Researcher: The target is glutaredoxin, a small redox protein, and the modelled site on it spans loops and parts of helices. The binder is an antibody Fv.

Target sequence: MNKMNIIMYTKNNCPNCMRAEFMFSACPTPVNIEKRNVDENEEHYEFLTKIMRSNTLPTFLVPDTHGSYEENGKMYEGYHGFEENLGRLQELLGL

Starting design: VH: QITLKESGPTLVKPTQTLTLTCTVSGFSLTSYGVHWIRQPPGKALEWLGVIFDDGFKIYNAAFMSRLTITKDNSKNQVVLTMNNMDPVDTATYYCARYERRLWTLDYWGQGTLVTVSS VL: DIQMTQSPSSLSASVGDRVTITCKASQDNDFGSAWYQQKPGKAPKLLIYDTSTRFTGVPDRFSGSGYGTDFTFTISSLQPEDIATYFCQQGGLTGITFGQGTKLEIK

In silico complex, binder last:
């Protein structure tokens, strides 16, 4: 059974990124979190800022067949912000 | 050595189009985005928009219908065009450089006051 | 959009005083805050970025702090050359929002 792959955009010095990581680490459902630190990678910086147009961190790409973003043949939807999407993320993870 | 300087008309009549030029020195427009900000007399600063290093643009929704930002990398110039000026648009207009590593505006121009009146 | 509420709007203090200015953001976007100094007829000058980091060449008496949506700017010992308007900005790339400014004068 394949793990769900969630992509999380982060930056250095990001308290809500740490809170999200704590939630994911305590999750009993198998999930793979791919972190993309925008301070360490220009392509991640440009995708966050110019494609997703997010001004909030963390920002997630969550698997969604009706999503707005495609990567490696899979569709994703963008969730901007941890607290703004806490309920949606918890539901997705079965919390 | 890093400088930005705004230039253009200081007096504009209502309904006319404002064109301001930001001339930069000490850095390349292919490496940095430039933002436009204005400050009406006695009021808060208002962000107008940005042109990124690759030419992509984002505008404040409140101004999107009448605002255009363009640039010429070889001339070190960023140009603000604002249509249909109104007396409420009277403000000091600034351009400023965005520094990605700081996540903020590190160097600003001195600003130019634009008065919109009959 | 995020709004920044800055207080006070004006402040008088004596040389050597500790000065504190606050800003509150309507939402936490995890980009922190920046603080700028603007003297009359001069360009705005960056003092503090990422909430608490001093920009190059900024004297030690200037500091910033904050948590969540609440940000504070402090001048530990006011100097005569610190007469200016100070304003905050929540960090970020687009939709940038500024506080309305604090005019600082010396008694």
């Amino acid at each position: 059974m394949n793990k769900m792959n969630i992509i999380m955009y982060t930056k250095n010095n990001c308290p809500n990124c740490m809170r999200a990581e704590f939630m994911f680490s305590a999750c009993p459902t198998p999930v793979n979190i791919e972190k993309r630190n925008v301070d360490e990678n220009e392509e991640h910086y440009e995708f966050l800022t110019k494609i997703m147009r997010s001004n909030t961190l963390p920002t997630f790409l969550v698997p969604d067949t009706h999503g707005s973003y495609e990567e490696n043949g899979k569709m994703y939807e963008g969730y901007h912000g941890f607290e703004e999407n806490l309920g949606r993320l918890q539901e997705l993870l079965g919390l | 050595q890093i400088t930005l300087k705004e230039s253009g008309p200081t007096l504009v009549k209502p309904t006319q189009t404002l064109t301001l030029t930001c001339t930069v020195s000490g850095f390349s427009l292919t490496s940095y985005g430039v933002h436009w900000i204005r400050q009406p007399p006695g009021k808060a600063l208002e962000w107008l928009g940005v042109i990124f290093d690759d030419g992509f643009k984002i505008y404040n929704a409140a101004f999107m219908s009448r605002l255009t930002i363009t640039k010429d990398n070889s001339k070190n110039q960023v140009v603000l065009t604002m249509n249909n000026m109104d007396p409420v648009d009277t403000a000091t207009y600034y351009c400023a450089r965005y520094e990605r590593r700081l996540w903020t505006l590190d160097y600003w121009g001195q600003g130019t006051l634009v008065t919109v009146s009959s | 959009d995020i709004q920044m509420t800055q207080s006070p709007s004006s402040l008088s203090a004596s040389v050597g005083d500790r000065v504190t200015i606050t800003c509150k953001a309507s939402q936490d976007n995890d980009f922190g805050s920046a603080w700028y100094q603007q003297k009359p007829g001069k360009a705005p000058k960056l003092l503090i970025y990422d909430t608490s980091t001093r920009f190059t060449g900024v004297p030690d008496r200037f500091s910033g702090s904050g948590y969540g949506t609440d940000f504070t700017f402090t001048i530990s010992s006011l100097q005569p050359e610190d007469i200016a308007t100070y304003f905050c900005q929540q960090g970020g790339l687009t939709g940038i929002t500024f506080g309305q400014g604090t005019k600082l004068e010396i008694k």

How do they meet?

Modeller: All structures and outcomes here are computed predictions, not laboratory measurements. Numbering is sequential along each chain; binder residues are marked heavy or light, and the rest are the target's. Heavy Trp103 rests against Val38 and Tyr45, while heavy Asp53 and heavy Asp54 form salt bridges with Lys50. Light Phe31 lies against Lys11, Asn55, Thr56 and Leu57.

Researcher: The first trial is heavy I58D, replacing a CDR-H2 isoleucine that leans on Arg53. What happens?

Modeller: The modelled interface improves, and the replacement is kept. The new aspartate has no lasting target contact, but heavy Asp54 switches its salt bridge from Lys50 to Arg53 and escapes the like charge of Glu46. Lys11 gains a salt bridge with light Asp50 and packing from heavy Trp103, while heavy Phe52 leaves Lys50. The benefit probably comes indirectly, through better charge pairing.

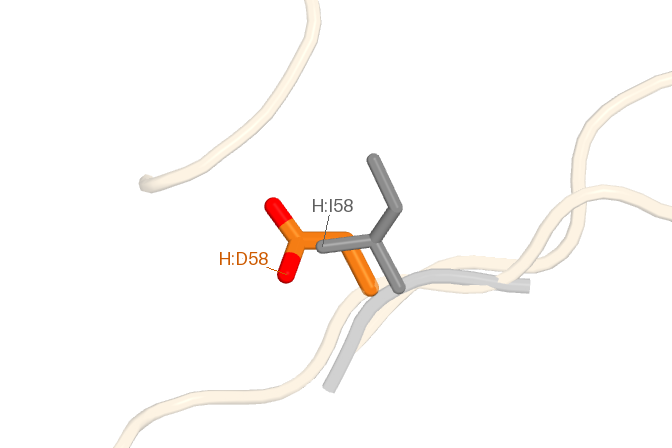
Heavy I58D, with the old binder laid onto the new pose, shows the old side chain in gray and the new in orange; target residues, blue in close-ups, are too distant to appear. Here and below, any dashes link polar atoms that lie close in one sampled model; the description keeps to bonds found in a majority of the models.

Researcher: What about light G95R, at a CDR-L3 glycine with no stable target contact?

Modeller: It is a predicted gain and is carried forward. The arginine makes no stable contact either, so the contacts leave this unexplained.

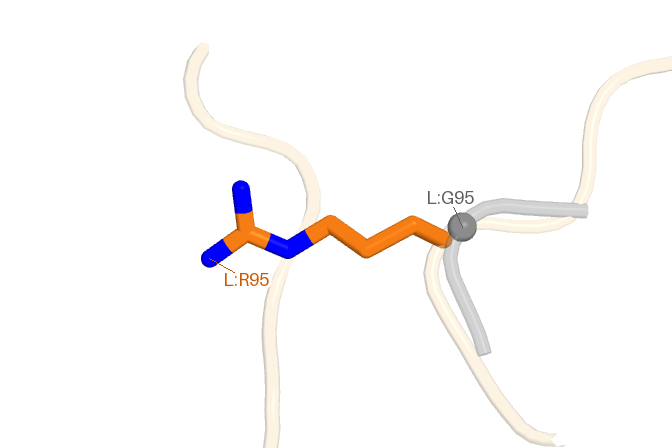
Light G95R, with no target residue near enough to draw.

Researcher: Heavy Asp54 in CDR-H2 now lies against Lys50 and pairs with Arg53. How does heavy D54I fare?

Modeller: It underperforms the best design so far in silico by a wide margin. No reliable pose emerges, so its contacts are unknown. Isoleucine cannot form a salt bridge, which plausibly matters beside two positive side chains.

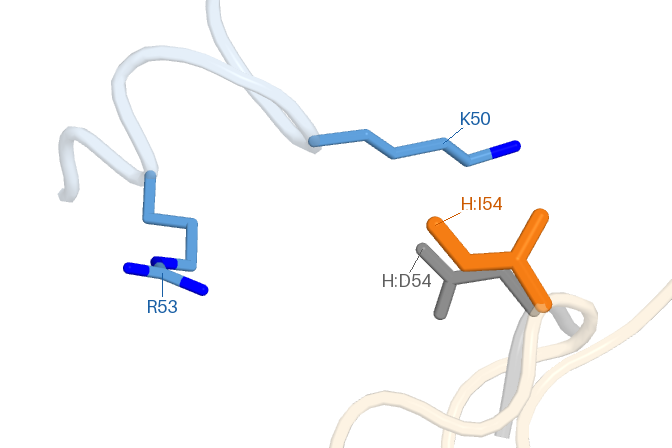
Heavy D54I with target Lys50 and Arg53.

Researcher: Heavy G33Q adds a side chain in CDR-H1, where glycine has no regular partner on the target. What follows?

Modeller: The prediction is essentially unchanged, and glycine stays. Glutamine only grazes Tyr45, apparently too lightly to matter.

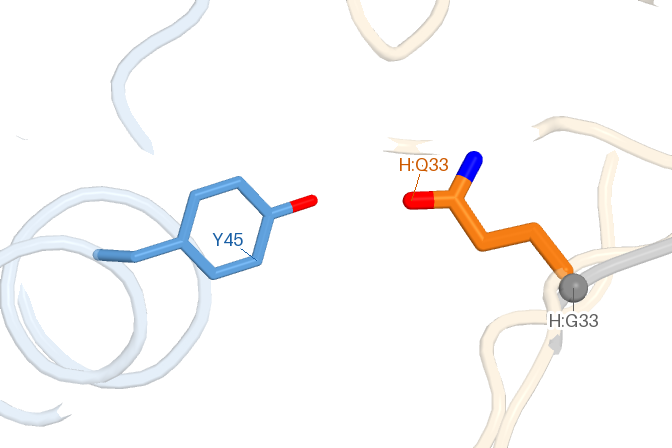
Heavy G33Q with target Tyr45.

Researcher: Light F31W enlarges the CDR-L1 ring that sits against Lys11, Asn55, Thr56 and Leu57. What is the result?

Modeller: A poorer predicted binder, so it is dropped. Tryptophan touches the same residues and adds a hydrogen bond to the Asn55 backbone, but light Asp28 loses its hydrogen bond to Asn16. The larger ring may nudge the rest of the loop out of place.

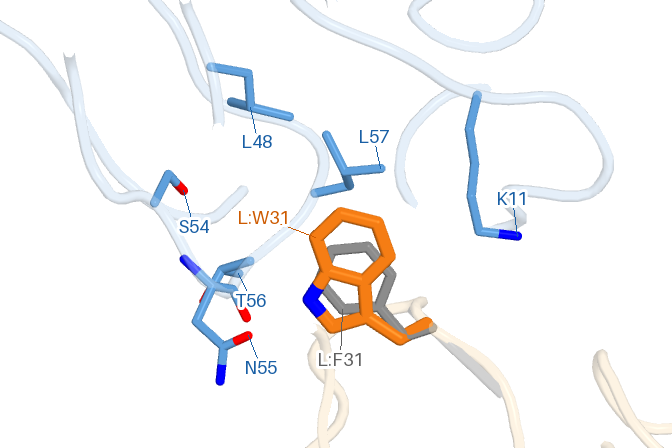
Light F31W with target residues including Lys11, Asn55, Thr56 and Leu57.

Researcher: In CDR-L3, light Leu93 contacts Thr49, and its backbone hydrogen-bonds to Asn55. What does light L93N do?

Modeller: The modelled interface deteriorates sharply, and leucine stays. Asparagine preserves both contacts, but light Thr94 stops packing against Asn55, and the backbone of light Asp50 loses a hydrogen bond to Asn13. Those changes seem small for such a drop; perhaps a polar amide is costly to shield from water where leucine sits comfortably.

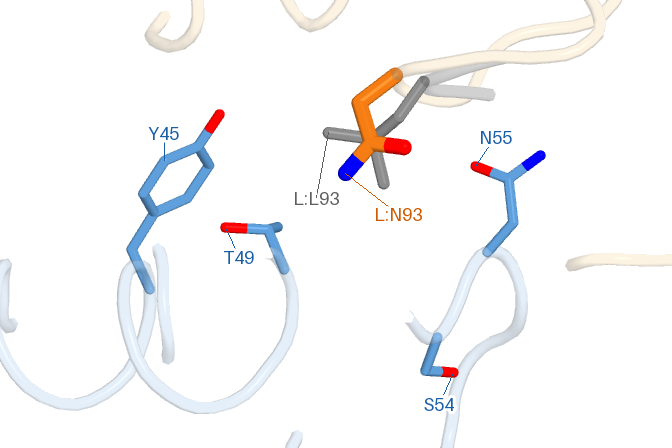
Light L93N with target Tyr45, Thr49, Ser54 and Asn55.

Researcher: And light F31N, putting an amide in place of the ring against Lys11 and Asn55 through Leu57?

Modeller: That is a large predicted loss and is discarded. Asparagine hydrogen-bonds to the Asn55 backbone, but the ring's packing disappears. The salt bridge from heavy Asp54 to Arg53 also goes, as do hydrogen bonds to Asn13 and Asn16. Heavy Trp103 reaches Leu57 and the light Asn29 backbone bonds to Thr56, yet these apparently cannot make up for a broad nonpolar face.

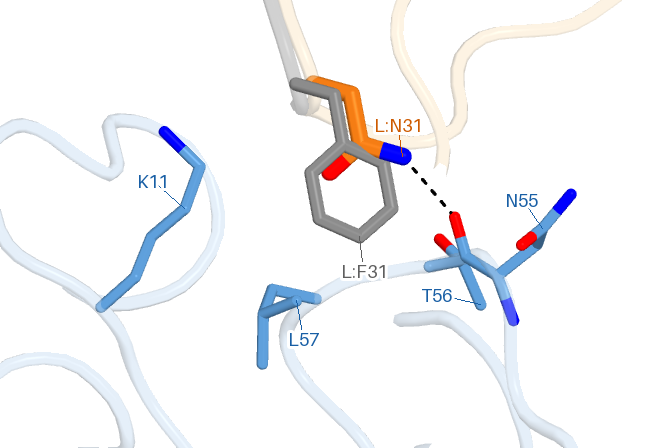
Light F31N with target Lys11, Asn55, Thr56 and Leu57.

Researcher: Heavy Phe56 in CDR-H2 rests on Arg53. How does heavy F56Q compare?

Modeller: It underperforms in silico, so phenylalanine remains. Glutamine still lies against Arg53 and even hydrogen-bonds to it, while the light Asp50 backbone loses its bond to Asn13. An aromatic face may suit arginine's flat, charged group better than an amide does.

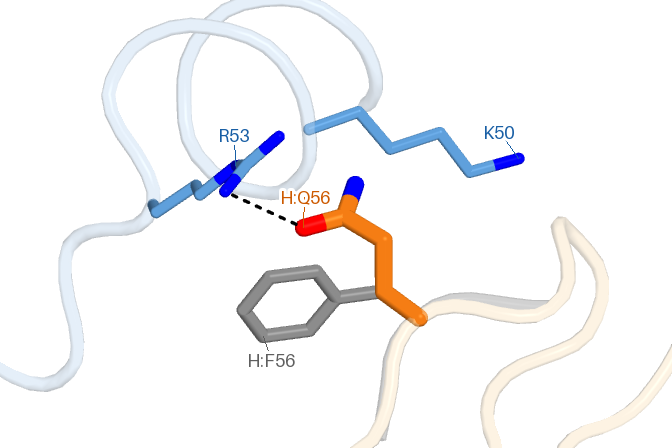
Heavy F56Q with target Lys50 and Arg53.

Researcher: Heavy Arg100 in CDR-H3 forms a salt bridge with Glu42 and leans on Tyr45. What comes of heavy R100K?

Modeller: It comes out about level with the best design so far and is not adopted. Lysine makes both contacts, suggesting that either long, positive side chain serves. The light Asp50 backbone bond to Asn13 vanishes here too, so that bond alone is unlikely to explain the earlier losses.

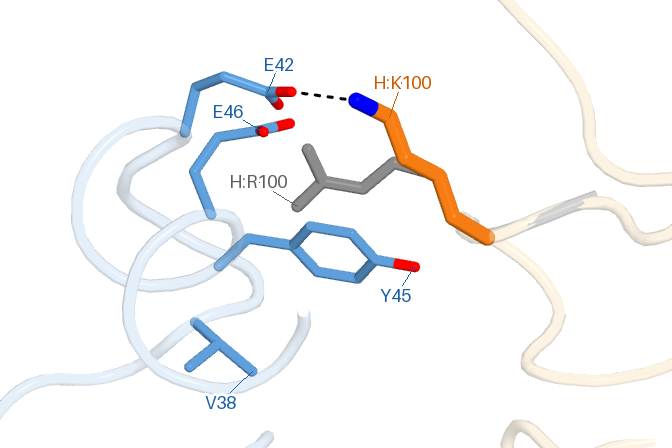
Heavy R100K with target Val38, Glu42, Tyr45 and Glu46.

Researcher: Light F31E brings a negative charge to where the ring meets Lys11 and Asn55 through Leu57. What is predicted?

Modeller: A far poorer predicted binder, with no trustworthy pose, so the ring stays. Glutamate could in principle pair with Lys11, but losing the ring and partly burying a charge probably cost much more.

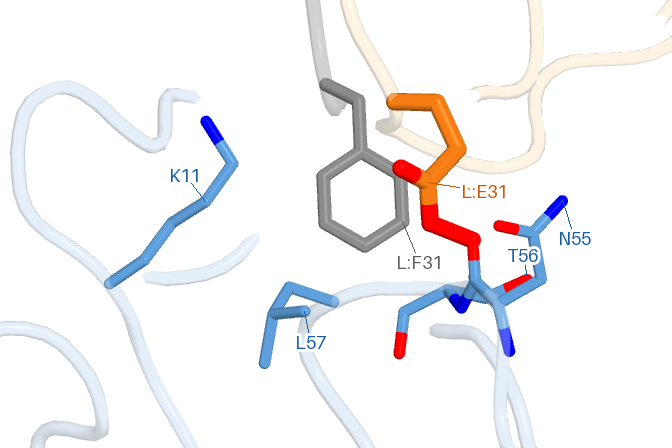
Light F31E with target Lys11, Asn55, Thr56 and Leu57.

Researcher: Light Asp30 in CDR-L1 touches Cys14, Asn16 and Leu57, and hydrogen-bonds to both the backbone and side chain of Asn16. What happens with light D30G?

Modeller: It outperforms the best design so far in silico and takes its place. Glycine only brushes Lys11, Asn13, Cys14 and Leu57, while light Tyr67, a framework residue, now settles against Pro15. Light Asp28 loses its bond to Asn16, light Asn29 its packing against Thr56, and light Asp50 its backbone bond to Asn13. Removing a partly buried charge or freeing the loop may outweigh those losses, though the contacts do not settle it.

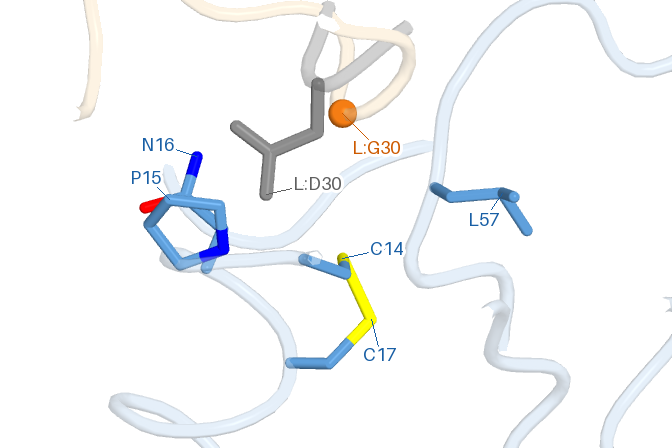
Light D30G with target Cys14, Pro15, Asn16, Cys17 and Leu57.

Researcher: Heavy F56Y adds a hydroxyl to the ring on Arg53. How does that go?

Modeller: The modelled interface holds steady, and phenylalanine is retained. Tyrosine also rests on Arg53. Together with the glutamine result, this suggests that the ring is what counts.

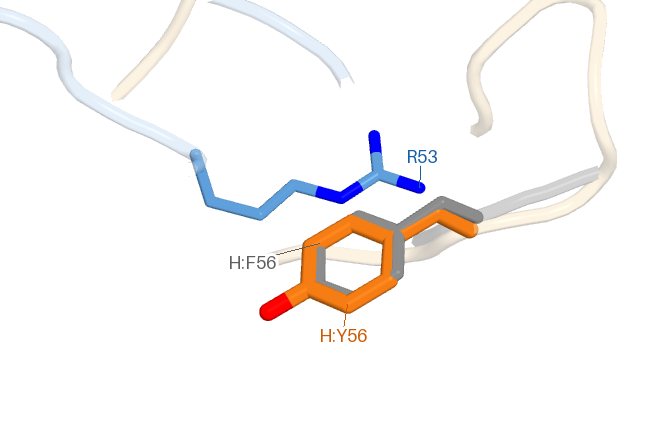
Heavy F56Y with target Arg53.

Researcher: Heavy Arg100 now pairs with both Glu42 and Glu46, still against Tyr45. What does heavy R100K do in this setting?

Modeller: Again there is no appreciable predicted change, and arginine stays. Lysine keeps both salt bridges and the packing, so charge and reach seem to matter more than the shape of the tip.

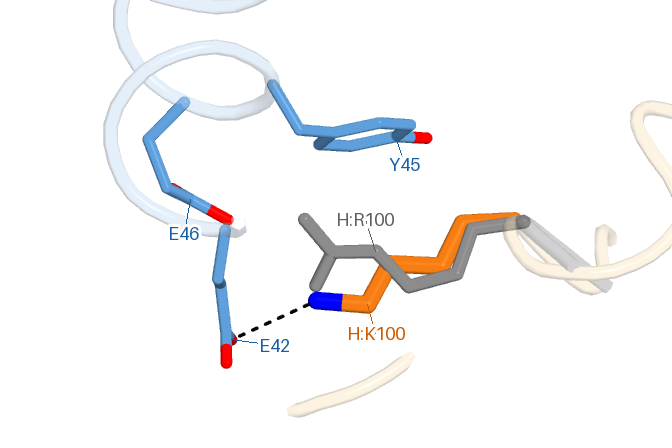
Heavy R100K with target Glu42, Tyr45 and Glu46.

Researcher: Light Arg95 has only a glancing contact with Asn55. What about light R95T?

Modeller: The predicted loss is large, so arginine is kept. Threonine skims Asn55 too, and the contacts offer no explanation. Since arginine does better than both glycine and threonine, it may act through loop shape or longer-range electrostatics.

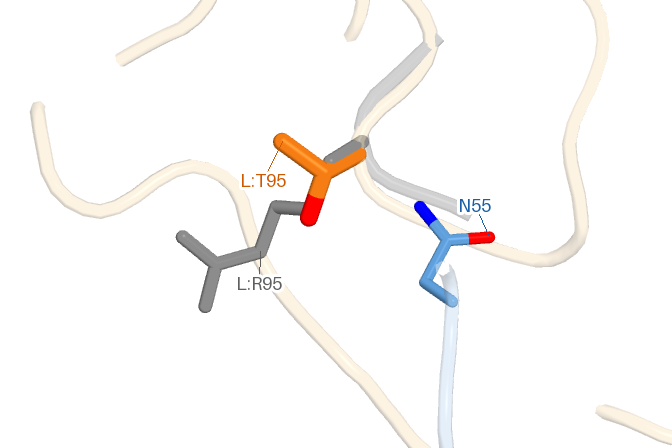
Light R95T with target Asn55.

Researcher: Light L93Y replaces the leucine that contacts Thr49 and bonds through its backbone to Asn55. Where does that lead?

Modeller: To roughly a tie in silico, and leucine remains. Tyrosine keeps Thr49, adds packing against Ser54 and hydrogen-bonds to that residue's backbone. However, the backbone bonds from light positions 93 and 94 to Asn55 go, along with the heavy Asp54 salt bridge to Arg53 and the light Phe31 contact with Thr56. Gains and losses seem to cancel.

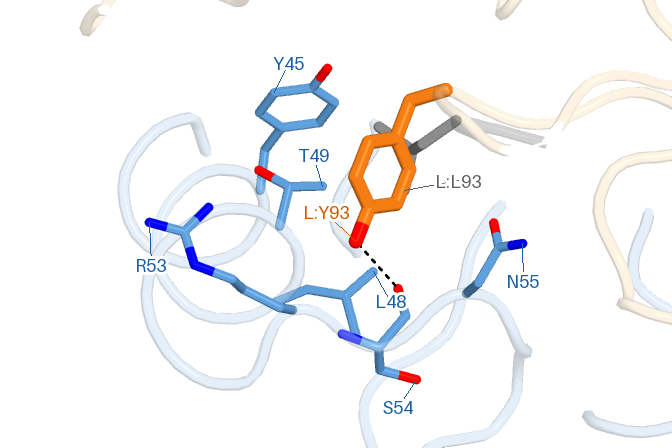
Light L93Y with target residues including Thr49, Ser54 and Asn55.

Researcher: Which design is best overall?

Modeller: The one carrying heavy I58D + light G95R + light D30G. It is a far better predicted binder than the start, with a confidently modelled interface.

Final design: VH: QITLKESGPTLVKPTQTLTLTCTVSGFSLTSYGVHWIRQPPGKALEWLGVIFDDGFKDYNAAFMSRLTITKDNSKNQVVLTMNNMDPVDTATYYCARYERRLWTLDYWGQGTLVTVSS VL: DIQMTQSPSSLSASVGDRVTITCKASQDNGFGSAWYQQKPGKAPKLLIYDTSTRFTGVPDRFSGSGYGTDFTFTISSLQPEDIATYFCQQGGLTRITFGQGTKLEIK

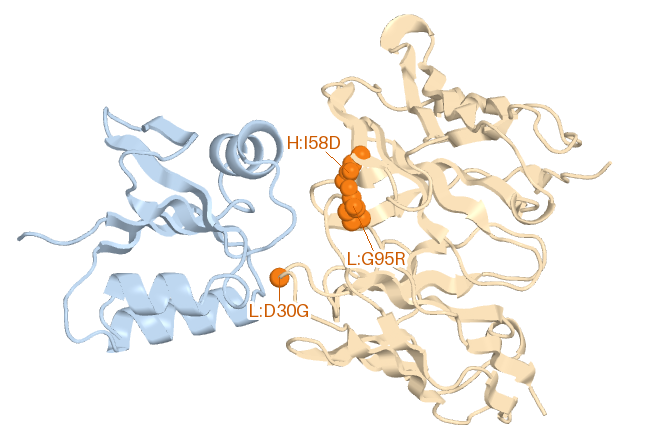
The final complex, with the target in pale blue, the binder in pale orange and the side chains that differ from the start as orange spheres.

Researcher: What does this target want from a binder?

Modeller: The predictions favor nonpolar packing flanked by matched charges. Light position 31 does best with phenylalanine against Lys11 and Asn55 through Leu57. Light position 93 takes leucine or tyrosine against Thr49, and heavy position 56 takes phenylalanine or tyrosine on Arg53. Heavy Trp103 covers Lys11, Val38 and Tyr45 and hydrogen-bonds to Asp39, though no trial tests it.

For charge, they favor aspartate at heavy position 54, beside Lys50 and Arg53, and arginine or lysine at heavy position 100, facing Glu42 and Glu46. Heavy Asp53 and light Asp50 add modelled salt bridges to Lys50 and Lys11, respectively. Heavy Asp58, light Arg95 and light Gly30 are preferred despite little direct contact.

The predictions disfavor tryptophan, asparagine or glutamate at light position 31, asparagine at light 93, threonine at light 95, isoleucine at heavy 54 and glutamine at heavy 56. At both light 31 and heavy 56, an extra hydrogen bond fails to repay the loss of a well-fitting ring in the modelled interface.